User: The target is an HNH endonuclease from Chlorogloea sp. CCALA 695.

Target sequence: MTALNLQFRASRRGSGKCVVCKEDALKNRNVCKKHYVVDIAKASLGRADLQTVQILIEKFELNPFCIYTGEKLTLGINAHLDHILSRKNHPELKEDLDNVEWISEKANLAKNSMDKEEFIEFCKLIYSRF

Starting nanobody, numbered sequentially along the chain: QVQLVESGGGLVQAGGSLRLSCAASGRTFNIYYTGWFRQAPGKEREIVGAISWSGTNIYYADSVRGRVTISRDYAQNTVYLQMNSLKPEDTAVYYCAAAVNYRRGPGIPPDEYDYWGQGTQVTVSS

Structure prediction before any mutation:
Amino acid sequence: MTALNLQFRASRRGSGKCVVCKEDALKNRNVCKKHYVVDIAKASLGRADLQTVQILIEKFELNPFCIYTGEKLTLGINAHLDHILSRKNHPELKEDLDNVEWISEKANLAKNSMDKEEFIEFCKLIYSRF
Amino acid sequence: QVQLVESGGGLVQAGGSLRLSCAASGRTFNIYYTGWFRQAPGKEREIVGAISWSGTNIYYADSVRGRVTISRDYAQNTVYLQMNSLKPEDTAVYYCAAAVNYRRGPGIPPDEYDYWGQGTQVTVSS
Repeated sequence: MTALNLQFRASRRGSGKCVVCKEDALKNRNVCKKHYVVDIAKASLGRADLQTVQILIEKFELNPFCIYTGEKLTLGINAHLDHILSRKNHPELKEDLDNVEWISEKANLAKNSMDKEEFIEFCKLIYSRF
Repeated sequence: QVQLVESGGGLVQAGGSLRLSCAASGRTFNIYYTGWFRQAPGKEREIVGAISWSGTNIYYADSVRGRVTISRDYAQNTVYLQMNSLKPEDTAVYYCAAAVNYRRGPGIPPDEYDYWGQGTQVTVSS
């Protein structure tokens, strides 16, 4: 990153614009939707190629609701990317784009490192006691 | 809770091409795989090919490999089957199907698919 690029990013802070490009930033963030999903893809999948980012955005836009709780998801606020078969239990599937889905922050924190079916069965046990 | 509707079938001459569409509606967010199957009279239903929701995992049956392409349109919730160099033995009712459970790939047997369309007839004349 050149000194000009660093100065460009600095001058855009607080403008409501993405520090990487000229698009509108997400609420309470300094990056746009695209560059926010780039950061998520790097963190979750270890890669952020254009096709991966575009596919993740398309999946979000087709159904912006948590599959577990039904809550509406907003990128940059409560939307997390989660592995269906967890990275802990299935490290070989970490980069499989079909092994991820958007869920709420609350559901993600509760699920932790469980696989999807593991988490559902856990919730059924809890429900059955009350 | 998922409805699938095939379209694009019809009569075509041998060597011709045809594009089938599978439009999905309802609770489509759980679809992990969309498969194309076909069934000729007196034959068992067989897979033609399948695609994962991301489009990064695609399966083609050996009998059609090199002659078909599966693609998708996220905005229209539609999966396409492009068939080229059609032969009379490709004559069948073609079905699309959706699987709502994650597997390690899309080349799974028909009993692993949860929702099915009603089918579209493809007839290839000699």

Reply: Every structure and binding effect here is a computed prediction, presumably reasonable but not measured.

User: Is the nanobody's Ser52→Arg variant a stronger binder?

Reply: No, it is predicted to be weaker. Ser52, in the binder's CDR2 loop, hydrogen-bonds to the target's Asp98. Arginine could in principle pair with that acid, but the variant has no reliable pose, so the long side chain may not fit. The starting design remains the parent sequence.

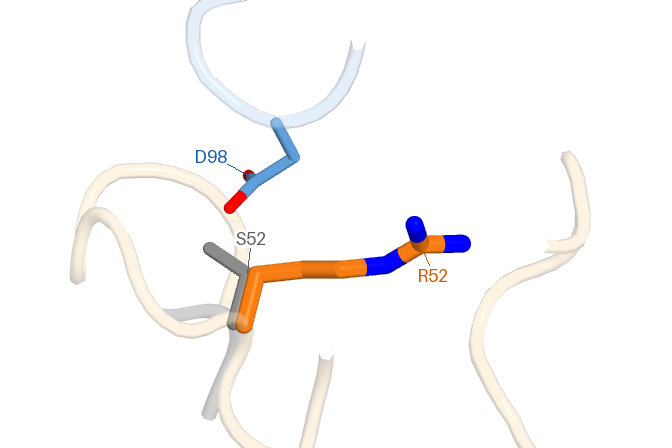
Ser52→Arg beside target Asp98, with the old side chain gray, the new one orange and the target residue blue. Only one of the repeated predictions is pictured each time, with dashes for its possible hydrogen bonds; a bond that most other predictions lack is treated as absent in the text.

User: Might Ser52→Ile with Tyr102→Trp be expected to bind more poorly?

Reply: Yes, much poorer binding is expected. Isoleucine lacks the hydroxyl that bonds to target Asp98. In CDR3, Tyr102 lies against the target's Ile84, Leu85, Asp98 and Asn99 and hydrogen-bonds to Asp96, and tryptophan may crowd that patch. No dependable complex emerges, and either swap could be responsible.

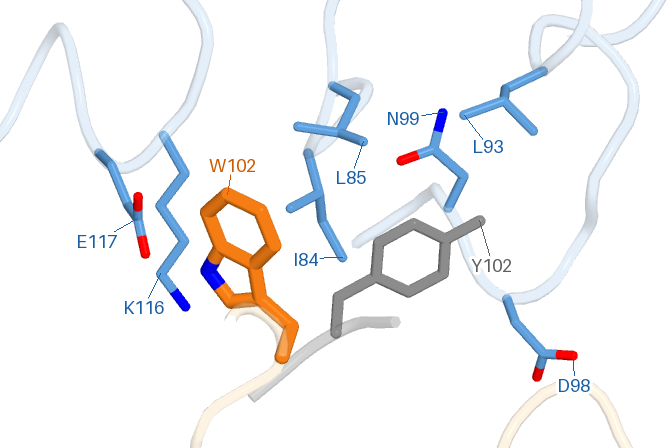
Tyr102→Trp laid onto the parent's pose, near target Ile84, Leu85, Asp98 and Asn99.

User: Does Phe29→Tyr with Ser54→Val give better affinity than the parent sequence has?

Reply: No, predicted affinity is far poorer. Phe29 in CDR1 rests on target Asn63 and Ile67. Ser54 in CDR2 touches target Leu97 and holds Asp98 through backbone and side-chain hydrogen bonds. Valine cannot make the side-chain bond, a plausible cost, but the variant's placement is uncertain and the new tyrosine may contribute.

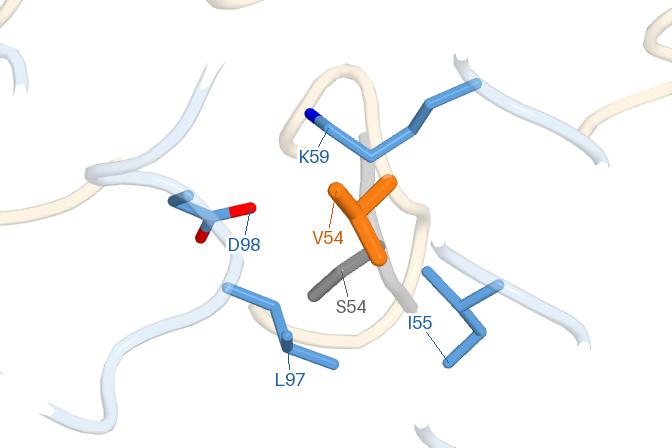
Ser54→Val among target Ile55, Lys59, Leu97 and Asp98.

User: Verdict on Ser52→Ala?

Reply: Detrimental, by prediction. Alanine removes just the hydroxyl that bonds to target Asp98, and the binder no longer settles convincingly. Since a smaller residue also does worse here, the hydrogen bond itself probably matters.

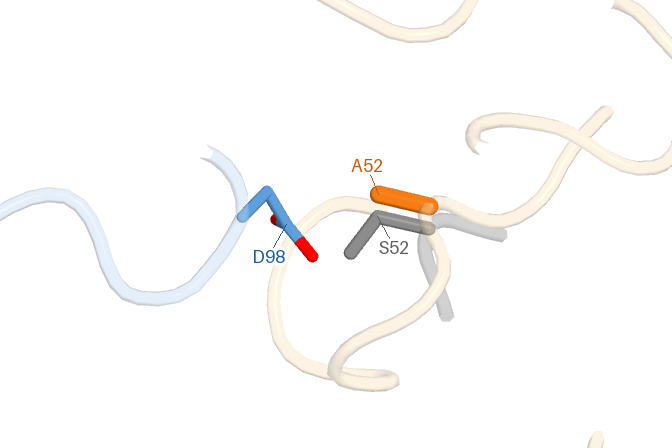
Ser52→Ala next to target Asp98.

User: Should Asn57→Lys be avoided?

Reply: No, it boosts predicted binding. Asn57 in CDR2 hydrogen-bonds to target Asp98, whereas lysine lies against that residue and forms salt bridges with both Asp96 and Asp98. A flexible, positive side chain seems well suited to this acidic loop. Elsewhere, the binder's Trp53 gains contact with target Leu62 and a backbone hydrogen bond to Asp98, while its Tyr32 loses a bond to target Lys116. This design becomes the parent sequence.

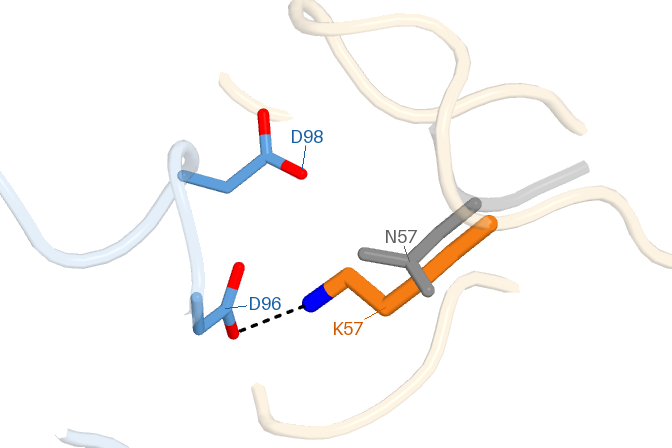
Asn57→Lys with target Asp96 and Asp98.

User: What is the expected binding outcome of Phe29→Thr with Lys57→Asn?

Reply: Probably diminished binding. Threonine keeps the contact with target Asn63 and adds Leu62. Asparagine still reaches the target's Asp96 and Asp98, but hydrogen bonds replace the salt bridges. Because this undoes the previous gain, the lost charge is the likelier cause, though threonine's share is unknown. Lys57 stays.

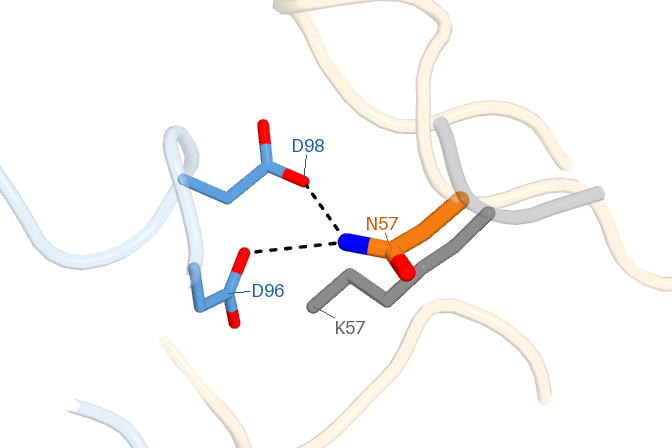
Lys57→Asn with target Asp96 and Asp98.

User: Is the design with Ser54→Asp and Tyr102→Trp a stronger binder?

Reply: No, it is modelled as far weaker. Aspartate would put a negative charge where Ser54 bonds to the target's negative Asp98, while tryptophan would enlarge the ring lying on target Ile84 and Leu85. Repulsion and crowding are both plausible, with no trustworthy pose to decide between them.

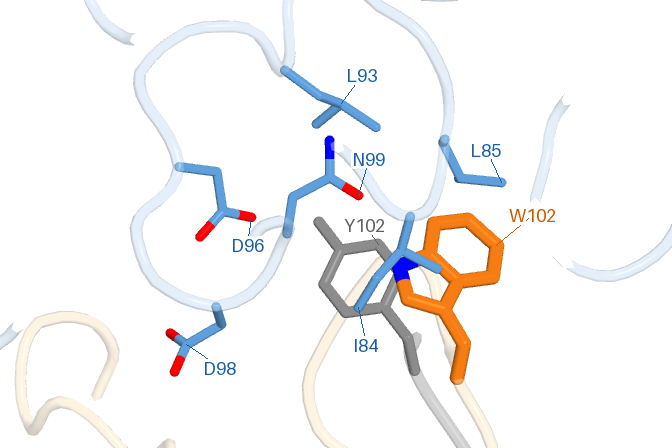
Tyr102→Trp overlaid on the parent's pose, by target Ile84, Leu85, Asp96, Asp98 and Asn99.

User: Might Tyr32→Phe with Ser54→Gly bind more poorly?

Reply: Yes, far poorer binding is expected. Each swap deletes a hydroxyl: that of Tyr32 in CDR1 bonds to target Glu101, and that of Ser54 to target Asp98. Glycine may also loosen CDR2. The variant finds no clear binding position, and the two losses cannot be separated.

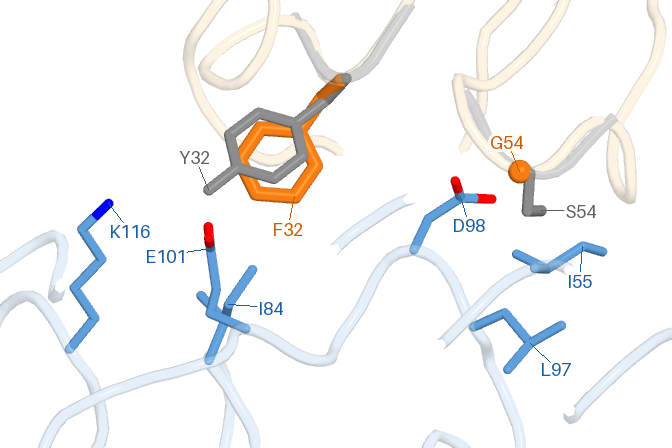
Tyr32→Phe and Ser54→Gly laid onto the parent's pose, near target Ile84, Leu97, Asp98 and Glu101.

User: Does Tyr102→Phe give better affinity than the parent sequence has?

Reply: No, computed affinity is about equal. Phenylalanine loses the hydrogen bond to target Asp96 but still covers Ile84, Leu85, Asp98 and Asn99, and the binder's Tyr32 regains its bond to target Lys116. The ring therefore appears to matter more than its hydroxyl. The parent sequence keeps Tyr102.

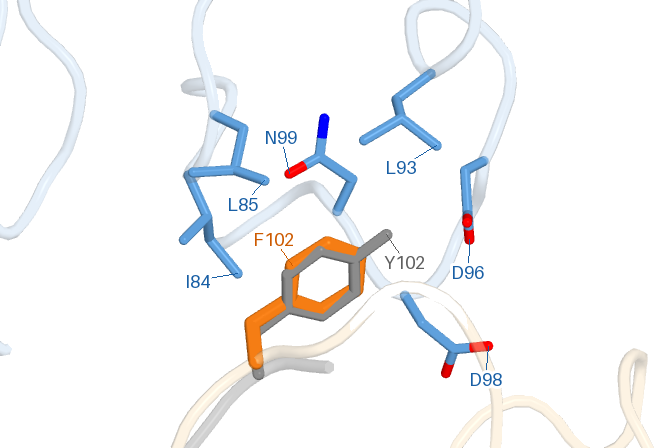
Tyr102→Phe among target Ile84, Leu85, Asp96, Asp98 and Asn99.

User: Verdict on Ser52→Asp with Lys57→Val?

Reply: Strongly detrimental in the prediction. Valine gives up the salt bridges to target Asp96 and Asp98, and aspartate brings another acid to where Ser52 bonds with Asp98. Both shift CDR2 toward negative charge opposite a negative loop, which may explain why no credible pose appears.

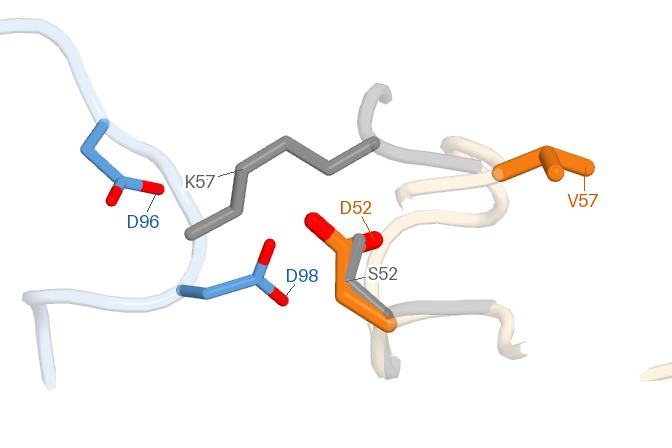
Lys57→Val and Ser52→Asp overlaid on the parent's pose, beside target Asp96 and Asp98.

User: Should Thr56→Glu with Arg104→Lys be avoided?

Reply: No, the pair is predicted to boost binding. Thr56 in CDR2 only grazes target Leu97 and Asp98, while glutamate rests on Leu97 and forms a salt bridge with target Arg47. An acid here thus has a positive partner. In CDR3, Arg104's salt bridge to target Glu92 gives way to lysine lying against Leu93. The Arg47 pairing is an appealing explanation, but neither swap is tested alone. Both enter the parent sequence.

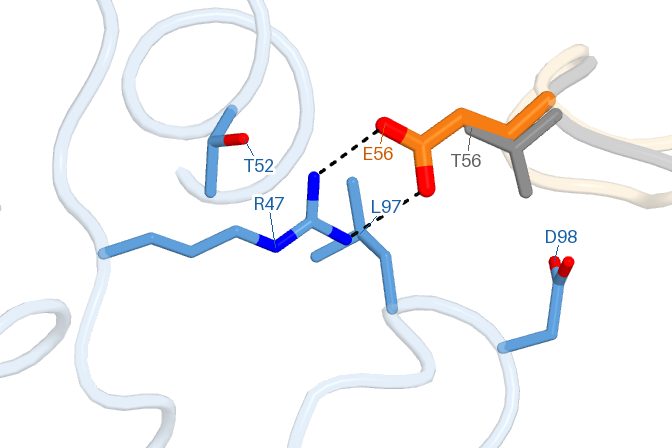
Thr56→Glu with target Arg47, Thr52, Leu97 and Asp98.

User: What is the expected outcome of Trp53→His with Ser54→Asn?

Reply: Probably greatly diminished binding. Trp53 in CDR2 leans on Lys59 and Leu62 of a target helix and makes a backbone hydrogen bond to Asp98. Histidine offers less nonpolar surface, and asparagine may be too large to reproduce serine's bonds to Asp98. Both explanations are inferences, since the variant's pose is unresolved.

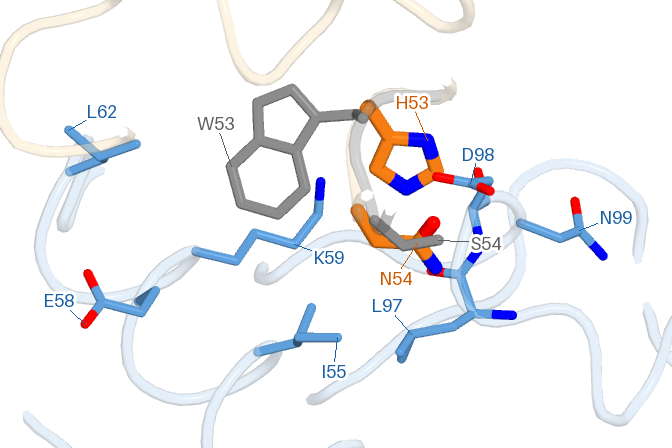
Trp53→His and Ser54→Asn laid onto the parent's pose, near target Lys59, Leu62, Leu97 and Asp98.

User: Is the Ser52→Lys variant a stronger binder?

Reply: No, it is predicted to be much weaker. Serine's hydroxyl bond to target Asp98 is gone, and no reliable arrangement replaces it. Lysine helps at binder position 57, facing the same aspartate, so opposite charge alone seems insufficient. Position 52 apparently needs a short hydrogen-bond donor.

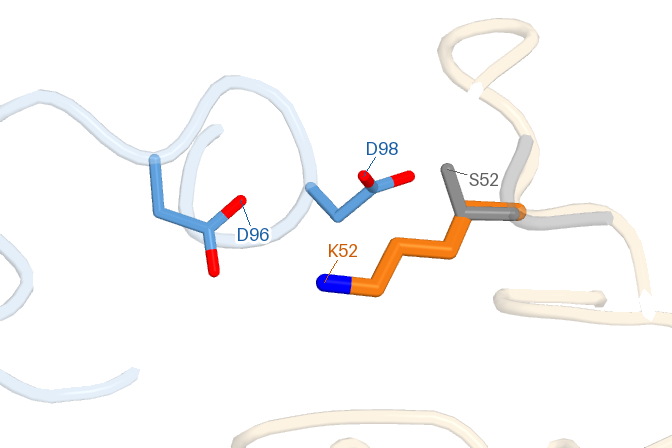
Ser52→Lys beside target Asp96 and Asp98.

User: Might Trp53→Ile with Lys104→Arg bind more poorly?

Reply: Yes, much poorer binding is expected. Isoleucine is hydrophobic but probably cannot span target Lys59 and Leu62 as the broad tryptophan ring does. Arginine replaces the lysine on target Leu93, yet earlier parents dock with Arg104 and this variant has no convincing pose. Suspicion falls mainly on position 53, without proof.

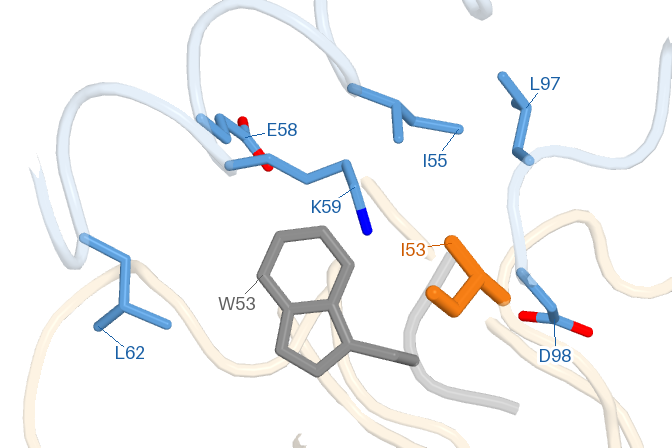
Trp53→Ile among target Ile55, Lys59, Leu62 and Asp98.

User: Does Trp53→Lys with Lys104→Val give better affinity than the parent sequence has?

Reply: No, modelled affinity is far poorer. The first swap removes the ring from the target helix and could put a positive charge near its Lys59. The second shortens the side chain that meets target Leu93. The new contacts cannot be placed, so the blame cannot be divided.

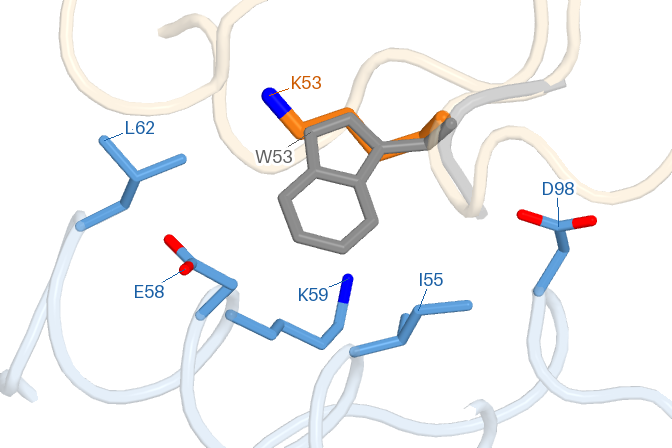
Trp53→Lys overlaid on the parent's pose, by target Ile55, Glu58, Lys59 and Leu62.

User: Verdict on Tyr32→Glu with Ser52→Asn?

Reply: Highly detrimental, as computed. In the parent sequence, Tyr32 sits against target Ile84 and Glu101 and hydrogen-bonds to Glu101 and Lys116. Glutamate loses the ring and may repel Glu101, while asparagine may not match Ser52's geometry at target Asp98. No dependable pose shows which matters more.

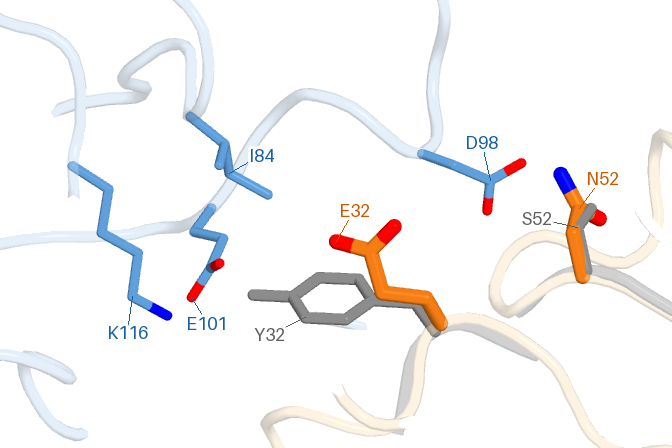
Tyr32→Glu and Ser52→Asn laid onto the parent's pose, with target Ile84, Asp98, Glu101 and Lys116.

User: Should Ala99→Val with Lys104→Pro be avoided?

Reply: Not necessarily; the pair is predicted to be neutral. Position 99 in CDR3 makes no lasting target contact with either side chain. Proline at 104 keeps the contact with target Leu93 and adds Leu85, suggesting that a positive charge is dispensable there. Neither swap is carried forward.

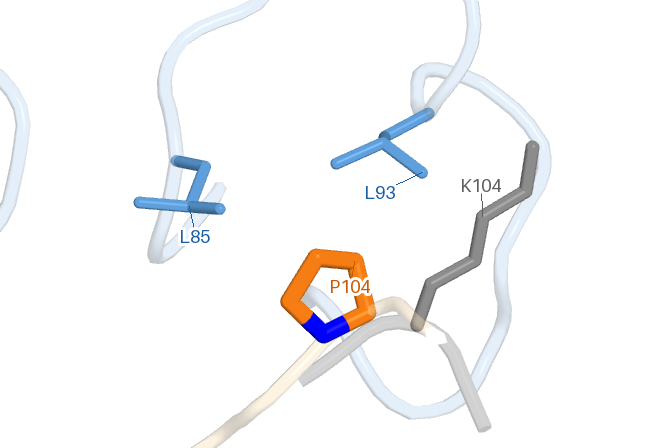
Lys104→Pro next to target Leu85 and Leu93.

User: What is the expected outcome of Phe29→Val with Ile108→Pro?

Reply: Probably improved binding. Phe29 rests on target Asn63 and Ile67, whereas valine only brushes Asn63, and position 108 in CDR3 has no persistent target contact before or after. The binder's framework Tyr74 gains contact with target Ile55, while its Glu56 and Lys57 lose their packing against target Leu97 and Asp98, respectively. These contacts do not readily explain the gain, though proline might stiffen CDR3. Both swaps join the parent sequence.

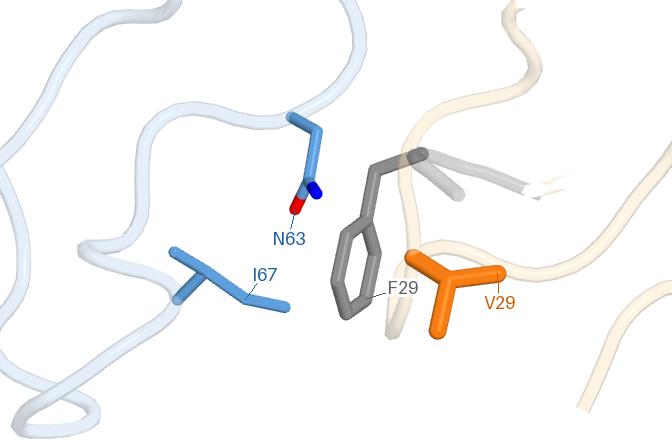
Phe29→Val beside target Asn63 and Ile67.

User: Which design is best overall?

Reply: The one carrying Phe29→Val, Thr56→Glu, Asn57→Lys, Arg104→Lys and Ile108→Pro. It is predicted to bind far better than the start, with moderate confidence in its modelled interface.

Its sequence: QVQLVESGGGLVQAGGSLRLSCAASGRTVNIYYTGWFRQAPGKEREIVGAISWSGEKIYYADSVRGRVTISRDYAQNTVYLQMNSLKPEDTAVYYCAAAVNYRKGPGPPPDEYDYWGQGTQVTVSS

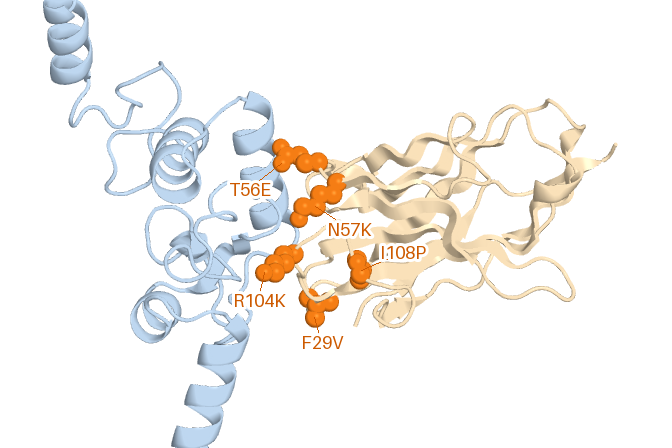
The whole final complex, with the target pale blue, the binder pale orange and the side chains that differ from the start as orange spheres.

User: What does this target want from a binder?

Reply: The predictions favor a CDR2 fitted closely to the target's acidic loop at Asp96 and Asp98. That means small hydroxyl side chains at binder positions 52 and 54 to hydrogen-bond with Asp98, and lysine at 57, which pairs with Asp96 in the best design. Single swaps support Ser52 and Lys57, while the case for Ser54 rests on paired ones.

Paired swaps also point to a broad aromatic Trp53 against target Lys59 and Leu62, and to Tyr32 with its ring on target Ile84 and its hydroxyl at Glu101. At binder position 102, tyrosine or phenylalanine covers target Ile84 and Leu85 about equally well. Glu56, reaching target Arg47, is favored together with Lys104, as is Val29 together with Pro108, although position 104 seems fairly tolerant.

The predictions argue against replacing Ser52, even with a positive residue, and against removing the charge at 57. Designs that put acids at 32, 52 or 54, give up Trp53 or enlarge 102 to tryptophan all fare much worse, though always alongside a second swap. Charge appears to help only where the side chain has both room and an opposite charge within reach.